Client: A tyrosine stands out among the leucines and isoleucines on the strands my binder faces. The target is the Fe2OG dioxygenase domain of Isp7, a sexual differentiation protein from Schizosaccharomyces pombe.

Target sequence: PTTSIRLLRYPSSPNRLGVQEHTDADALTLMSQDNVKGLEILDPVSNCFLSVSPAPGALIANLGDIMAILTNNRYKSSMHRVCNNSGSDRYTIPFFLQG

Starting minibinder, 79 residues: GYEARVYDENDKILYAEESKDEDALQIFNGDKDPKIPLSIDKPLTIALVNKDNPEKSIAMVFDKSKGFPYPAPNKKLLQ

Predicted complex (target, then binder):
């Protein structure tokens, strides 16, 4: 089993993160998300978390720890977190590929 | 709330489950204990449909022959 697909709900929580910052342990995560912002990705140049705006018709892709290992850190694992302060639930369908 | 749906390649419902109170719903876990078999040779559309706010609905197509999911093109499935 090298893949999984989940349905995740992130309630609005203005006083805390829905998911603390982390990297994924897989090789690649592809994610469909609704129109509610929540995903933030660490920009290693600025050392700031940047919000990923939803885009209709697109999946979000981020690299995981296995990709970094397989590429000798040429392609680094993406540090990210979830912060939903919109007042609405945020839903996603992530697809996790181990390799 | 939301309804989780799986559609076959002809956009017919294979599976539907209301998911309004869960923080996480495992739809597939590789080959081990799926609600819908991953071994279906035709594309599947996996959707989370928000009947109250259709613009919040999301979906993706899983096509075993392509190896990666891609965005669902048929917006009628999201209503």
């Amino acid at each position: 089993p090298t893949t999984s697909i989940r349905l995740l709900r992130y309630p609005s929580s203005p006083n805390r993160l829905g998911v603390q910052e982390h990297t994924d342990a897989d090789a690649l995560t592809l994610m469909s998300q609704d129109n509610v912002k929540g995903l933030e990705i660490l920009d290693p140049v600025s050392n700031c978390f940047l919000s990923v705006s939803p885009a209709p018709g697109a999946l979000i892709a981020n690299l995981g720890d296995i990709m970094a290992i397989l590429t000798n850190n040429r392609y680094k694992s993406s540090m990210h977190r979830v912060c939903n302060n919109s007042g609405s639930d945020r839903y996603t369908i992530p697809f996790f590929l181990q390799g | 709330g939301y309804e989780a749906r799986v559609y076959d390649e002809n956009d017919k419902i294979l599976y539907a489950e209301e998911s309004k109170d869960e923080d996480a719903l495992q739809i597939f876990n590789g080959d081990k204990d799926p609600k819908i078999p991953l071994s279906i040779d035709k594309p599947l559309t996996i959707a989370l449909v928000n009947k109250d706010n259709p613009e919040k609905s999301i979906a993706m197509v899983f096509d075993k022959s392509k190896g990666f999911p891609y965005p669902a093109p048929n917006k009628k499935l999201l209503q």

Consultant: That tyrosine is the target's Y91. All structures and binding effects here are computed, and only experiments could confirm them. We compare each variant with the baseline, the best design so far.

Client: Do the binder mutations A47P, K56E and P71A together favour binding or disfavour it?

Consultant: They are predicted to disfavour it, and the variant has no reliable pose. In the baseline, strand residue A47 grazes target I93, while loop residues K56 and P71 respectively hydrogen-bond to target S88 and pack on target G57, A58 and L59. Proline in a strand, a reversed charge or a lost ring could each be responsible.

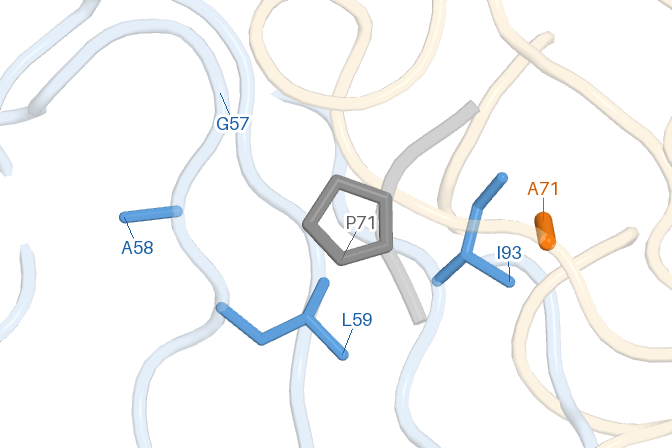
P71A, with the variant laid onto the earlier pose, shows the old side chain in gray, the new in orange and target G57, A58, L59 and I93 in blue. In every panel, a dashed line is a polar contact in that particular model; only those that persist from model to model count as bonds in the text.

Client: Is the M60L variant worse at binding than the baseline?

Consultant: Yes, it is predicted to be worse. From the binder's fifth strand, M60 packs against target I93 and F95; with leucine, no dependable placement emerges. Both are hydrophobic, so I suspect shape matters: methionine is unbranched and flexible.

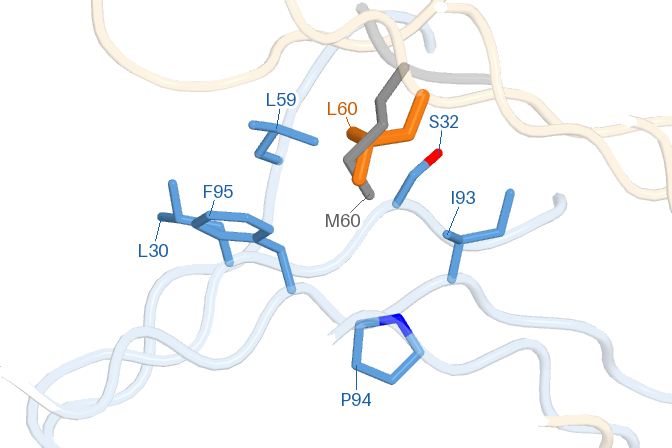
M60L is shown with target L30, S32, L59, I93, P94 and F95.

Client: Which way does Y70F shift affinity?

Consultant: Neither way; predicted affinity is about unchanged. Either ring at this loop position only brushes target L59, so the hydroxyl seems to contribute little. We keep Y70.

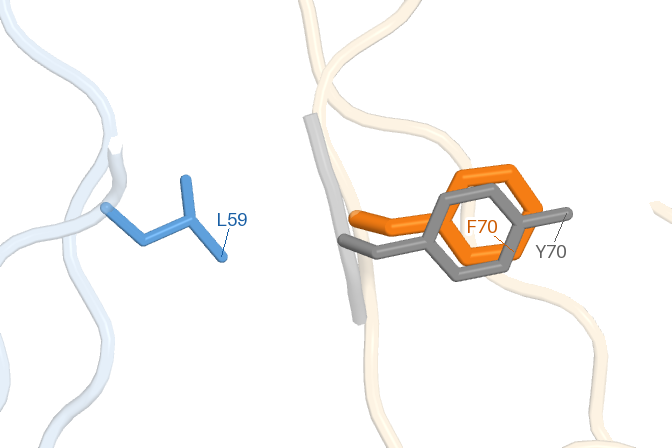
Y70F is shown beside target L59.

Client: Rank I58N against the baseline. Which binds more strongly?

Consultant: The baseline, by prediction. I58, on the fifth strand, nestles among target Q33, D34, Y91, T92 and I93, whereas the variant's position is uncertain. Asparagine is similar in size but polar, and probably a poor substitute against the tyrosine ring and isoleucine.

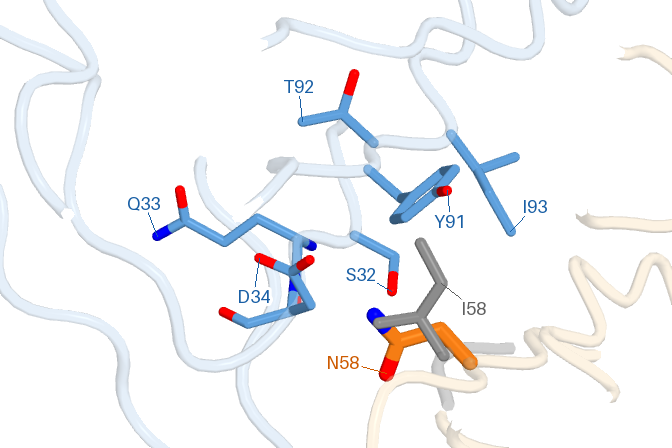
I58N is shown among target S32, Q33, D34, Y91, T92 and I93.

Client: If I46V, F68H and P71K were the only differences, would binding stay the same?

Consultant: No, it is expected to decrease, with no trustworthy pose. Baseline I46, on the fourth strand, contacts target I5. In the loop, F68 covers target L28, L30 and L97, and P71 lies by target G57 to L59. Each mutation shrinks a nonpolar side chain or makes it polar, plausibly a poor match here, but I can't apportion the loss.

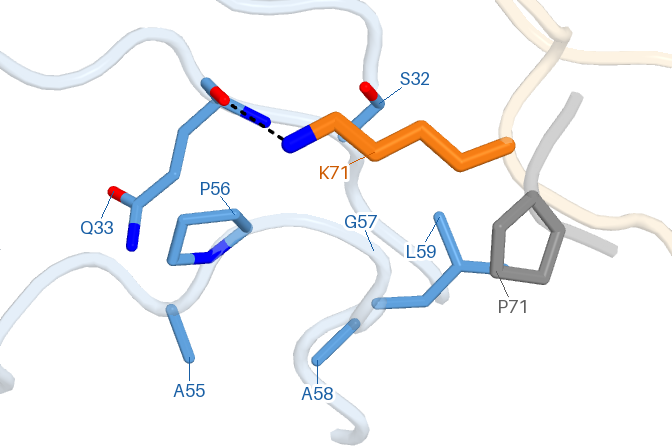
P71K is shown with target S32, Q33 and A55 through L59.

Client: Evaluate the effect of M60F on affinity.

Consultant: Computed affinity decreases. Methionine's packing on target I93 and F95 gives way to an unresolved binding mode. With both leucine and phenylalanine falling short, the space seems to suit a slender chain better than a branch or ring.

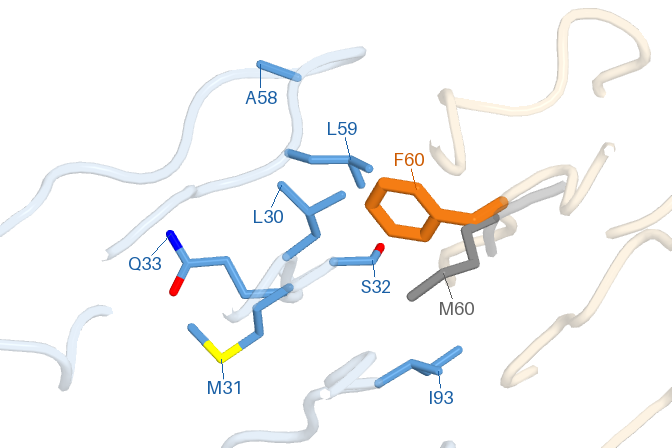
M60F, with the variant laid onto the earlier pose, appears with target L30 through Q33, A58, L59 and I93.

Client: Does P73K favour binding or disfavour it?

Consultant: The prediction favours it, so K73 enters the baseline. Neither proline nor lysine at this loop position holds a lasting contact with the target, so the contacts don't explain the gain.

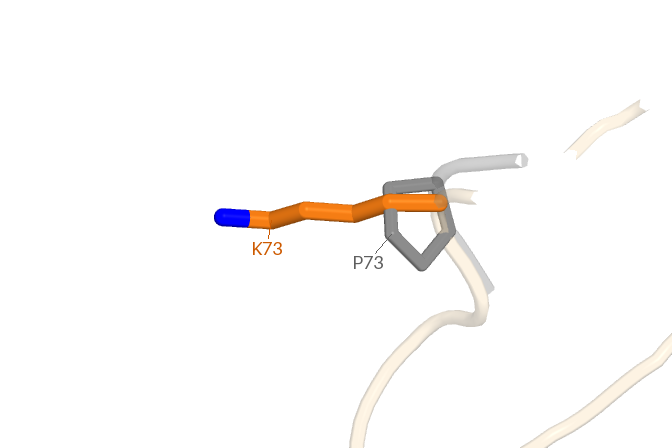
P73K is shown with no target residue near enough to draw.

Client: Is K56Q worse than this new baseline?

Consultant: Yes, worse in the prediction. K56 now only skims target D34 and N35. Glutamine gains a hydrogen bond to the backbone of target D89, but binder Q26 loses one to target R6. A positive charge may be useful near those aspartates, which would also fit the earlier variant containing K56E.

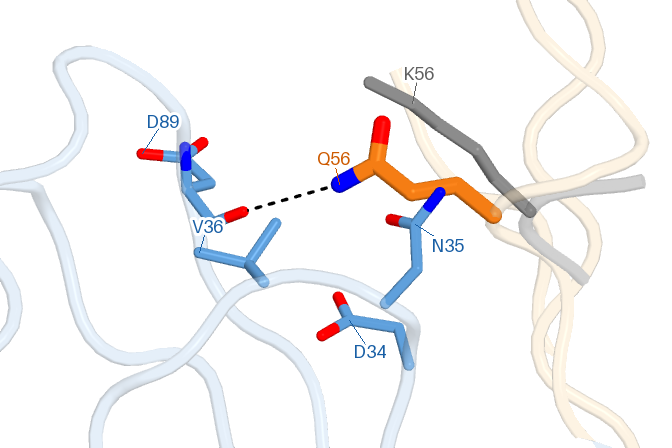
K56Q is shown with target D34, N35, V36 and D89.

Client: Predict the direction in which F62L moves affinity.

Consultant: Affinity likely stays about level. Leucine packs on target I5 and F95 from the fifth strand, just as phenylalanine does. Elsewhere, binder Q26 gains packing on target R6, and binder M60 on target M31. An aromatic ring seems dispensable here, but without an improvement we keep F62.

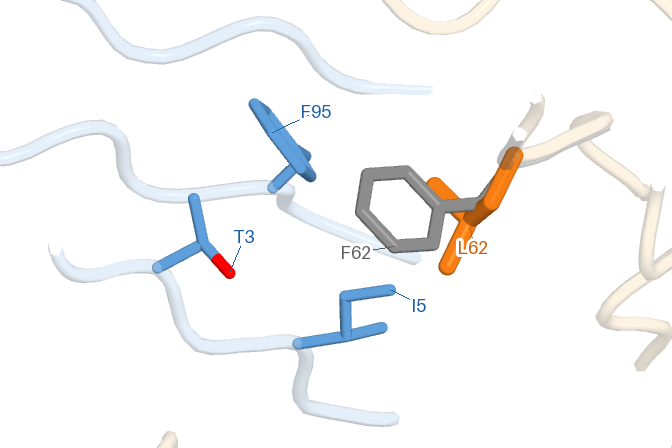
F62L is shown with target T3, I5 and F95.

Client: Which binds more strongly, I58F or the baseline?

Consultant: The baseline, by a wide predicted margin. Isoleucine's fit against target Q33, D34 and Y91 to I93 is replaced by no convincing pose. The ring is probably too bulky. Taken with I58N, this suggests that the position needs both nonpolar character and modest size.

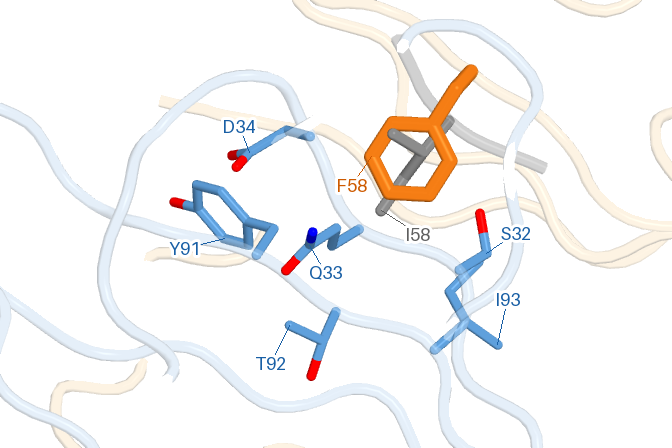
I58F is shown among target S32, Q33, D34, Y91, T92 and I93.

Client: With P71S as the only difference, would binding remain the same?

Consultant: No, it is predicted to fall sharply. P71 rests on target L59, and the serine variant cannot be placed with confidence. Proline offers a nonpolar ring and restrains the loop; serine probably does neither job. That fits the earlier variants containing P71A and P71K, though only this one isolates the position.

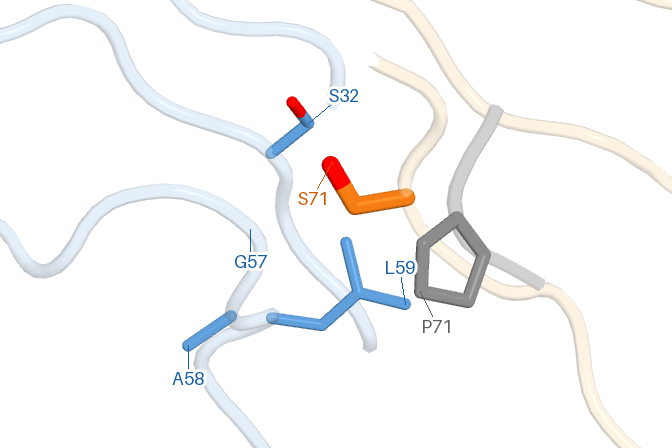
P71S is shown with target S32, G57, A58 and L59.

Client: What does E22I do to affinity?

Consultant: Modelled affinity increases, and I22 joins the baseline. Glutamate in this loop hardly reaches target R9, while the isoleucine variant makes a backbone hydrogen bond to it. Binder S19 also gains packing and a hydrogen bond with target Y91, and binder Q26 packs on target R6. I infer that the loop settles differently, since the new side chain has no clear contact itself.

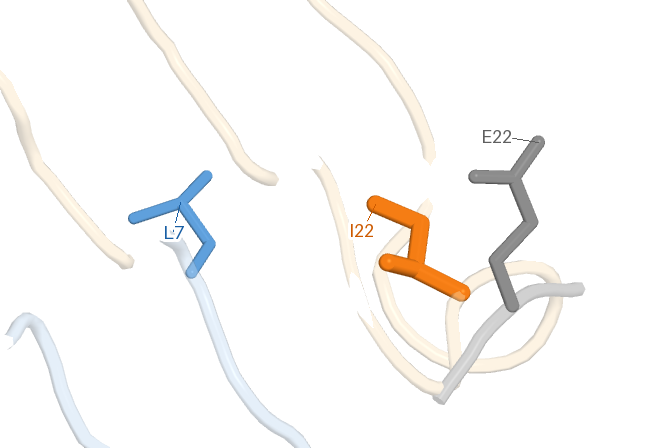
E22I is shown near target L7.

Client: Do Y2M, A24E and L25I together favour binding?

Consultant: They are predicted to favour it greatly, and all three carry forward. On the first strand, M2 takes over tyrosine's packing on target Y91. On the third, I25 keeps leucine's packing and backbone pairing with target L7. Where A24 scarcely met target L7 and L8, E24 packs on target R6 and L8 and forms a salt bridge with that arginine.

Binder P69 also gains contact with target L59, while the links from binder S19 to target Y91 and binder I22 to target R9 disappear. The salt bridge is an attractive explanation, but no variant separates the mutations.

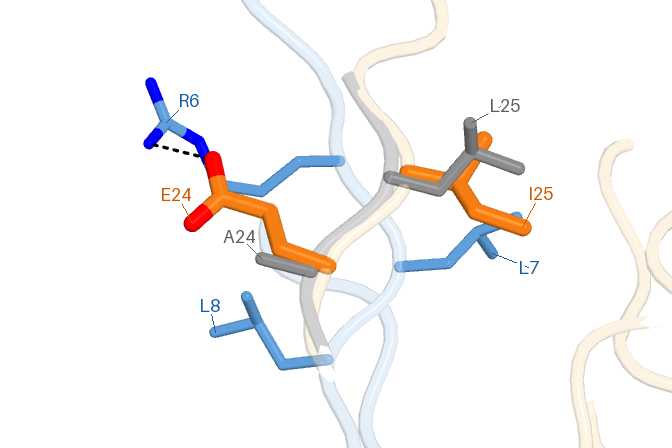
L25I and A24E are shown with target R6, L7 and L8.

Client: Is the variant with S19Q, A59S and M60V worse than that baseline?

Consultant: Yes, far worse by prediction. Loop residue S19 lightly touches target R9 and Y91; glutamine has no steady partner. On the fifth strand, S59 loses alanine's backbone hydrogen bond to target S32. V60 still packs on target I93 and F95 but lacks methionine's contact with target L59.

Binder I46 gains target L7, but binder F28 and N29 lose target S4. Valine's short reach fits a preference for methionine, though the other mutations may contribute.

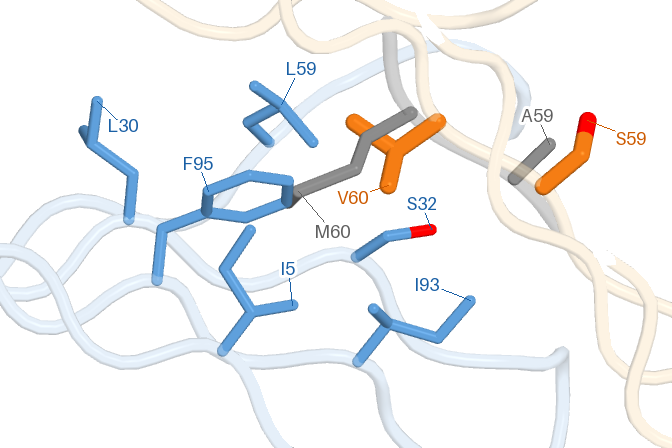
M60V and A59S are shown with target I5, L30, S32, L59, I93 and F95.

Client: In which direction does D23A take affinity?

Consultant: Downward; it likely drops. Loop residue D23 holds target R9 by both a backbone hydrogen bond and a salt bridge, and alanine keeps only the backbone bond. Binder F28 and N29 also lose packing on target T3 and S4, respectively. The negative charge probably helps secure this end of the strand pairing.

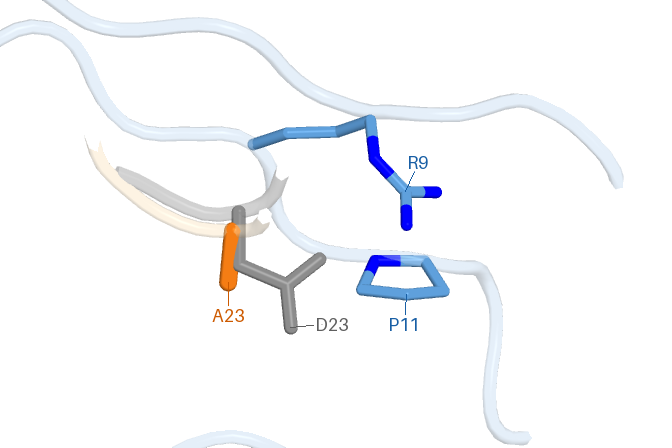
D23A is shown with target R9 and P11.

Client: Rank K20R, D23F and A59G, taken together, against the baseline.

Consultant: The baseline is predicted to bind far more strongly. Loop residue K20 makes backbone hydrogen bonds to target R9 and Y91, whereas arginine just grazes R9. F23 packs on target L7 but gives up both of aspartate's links to R9. G59 keeps the backbone bond to target S32.

Binder L48 and P71 gain target I93 and A58, respectively, while binder F28 and N29 lose target S4. Weaker engagement of R9 would agree with D23A, but the blame can't be assigned to one mutation.

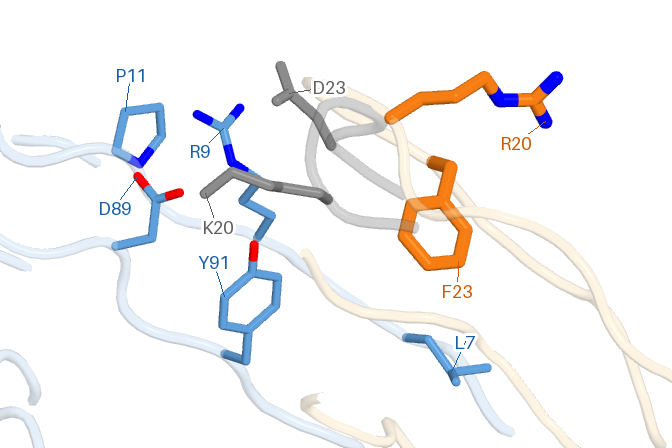
D23F and K20R are shown with target L7, R9, P11, D89 and Y91.

Client: Which design comes out best overall?

Consultant: The one carrying Y2M, E22I, A24E, L25I and P73K. Its modelled interface is confident, and it is predicted to bind far better than the start.

Its sequence is: GMEARVYDENDKILYAEESKDIDEIQIFNGDKDPKIPLSIDKPLTIALVNKDNPEKSIAMVFDKSKGFPYPAKNKKLLQ

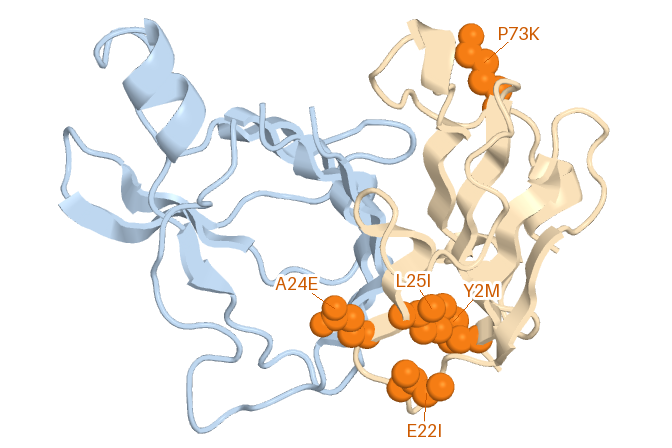
The final complex shows the target in pale blue, the binder in pale orange and the side chains that differ from the start as orange spheres.

Client: So what does this target want from a binder?

Consultant: The predictions favour backbone pairing along target T3, I5, L7 and R9, supplied by binder G30, F28, I27, I25 and D23. They also favour acidic partners for the target's arginines: D23 for R9 and, less certainly, E24 for R6.

Alongside that, they favour closely fitted nonpolar side chains: compact I58 against target Y91 and I93, flexible M60 against target L59, I93 and F95, and P71 on target L59. Binder I46, L48, F68 and P69 extend this surface, though their individual worth is untested. Binder position 62 accepts phenylalanine or leucine, and position 70 tyrosine or phenylalanine.

In the binder, the predictions argue against a polar or bulky residue at 58, a branch or ring at 60, replacing P71, and removing the charge of D23 or K56.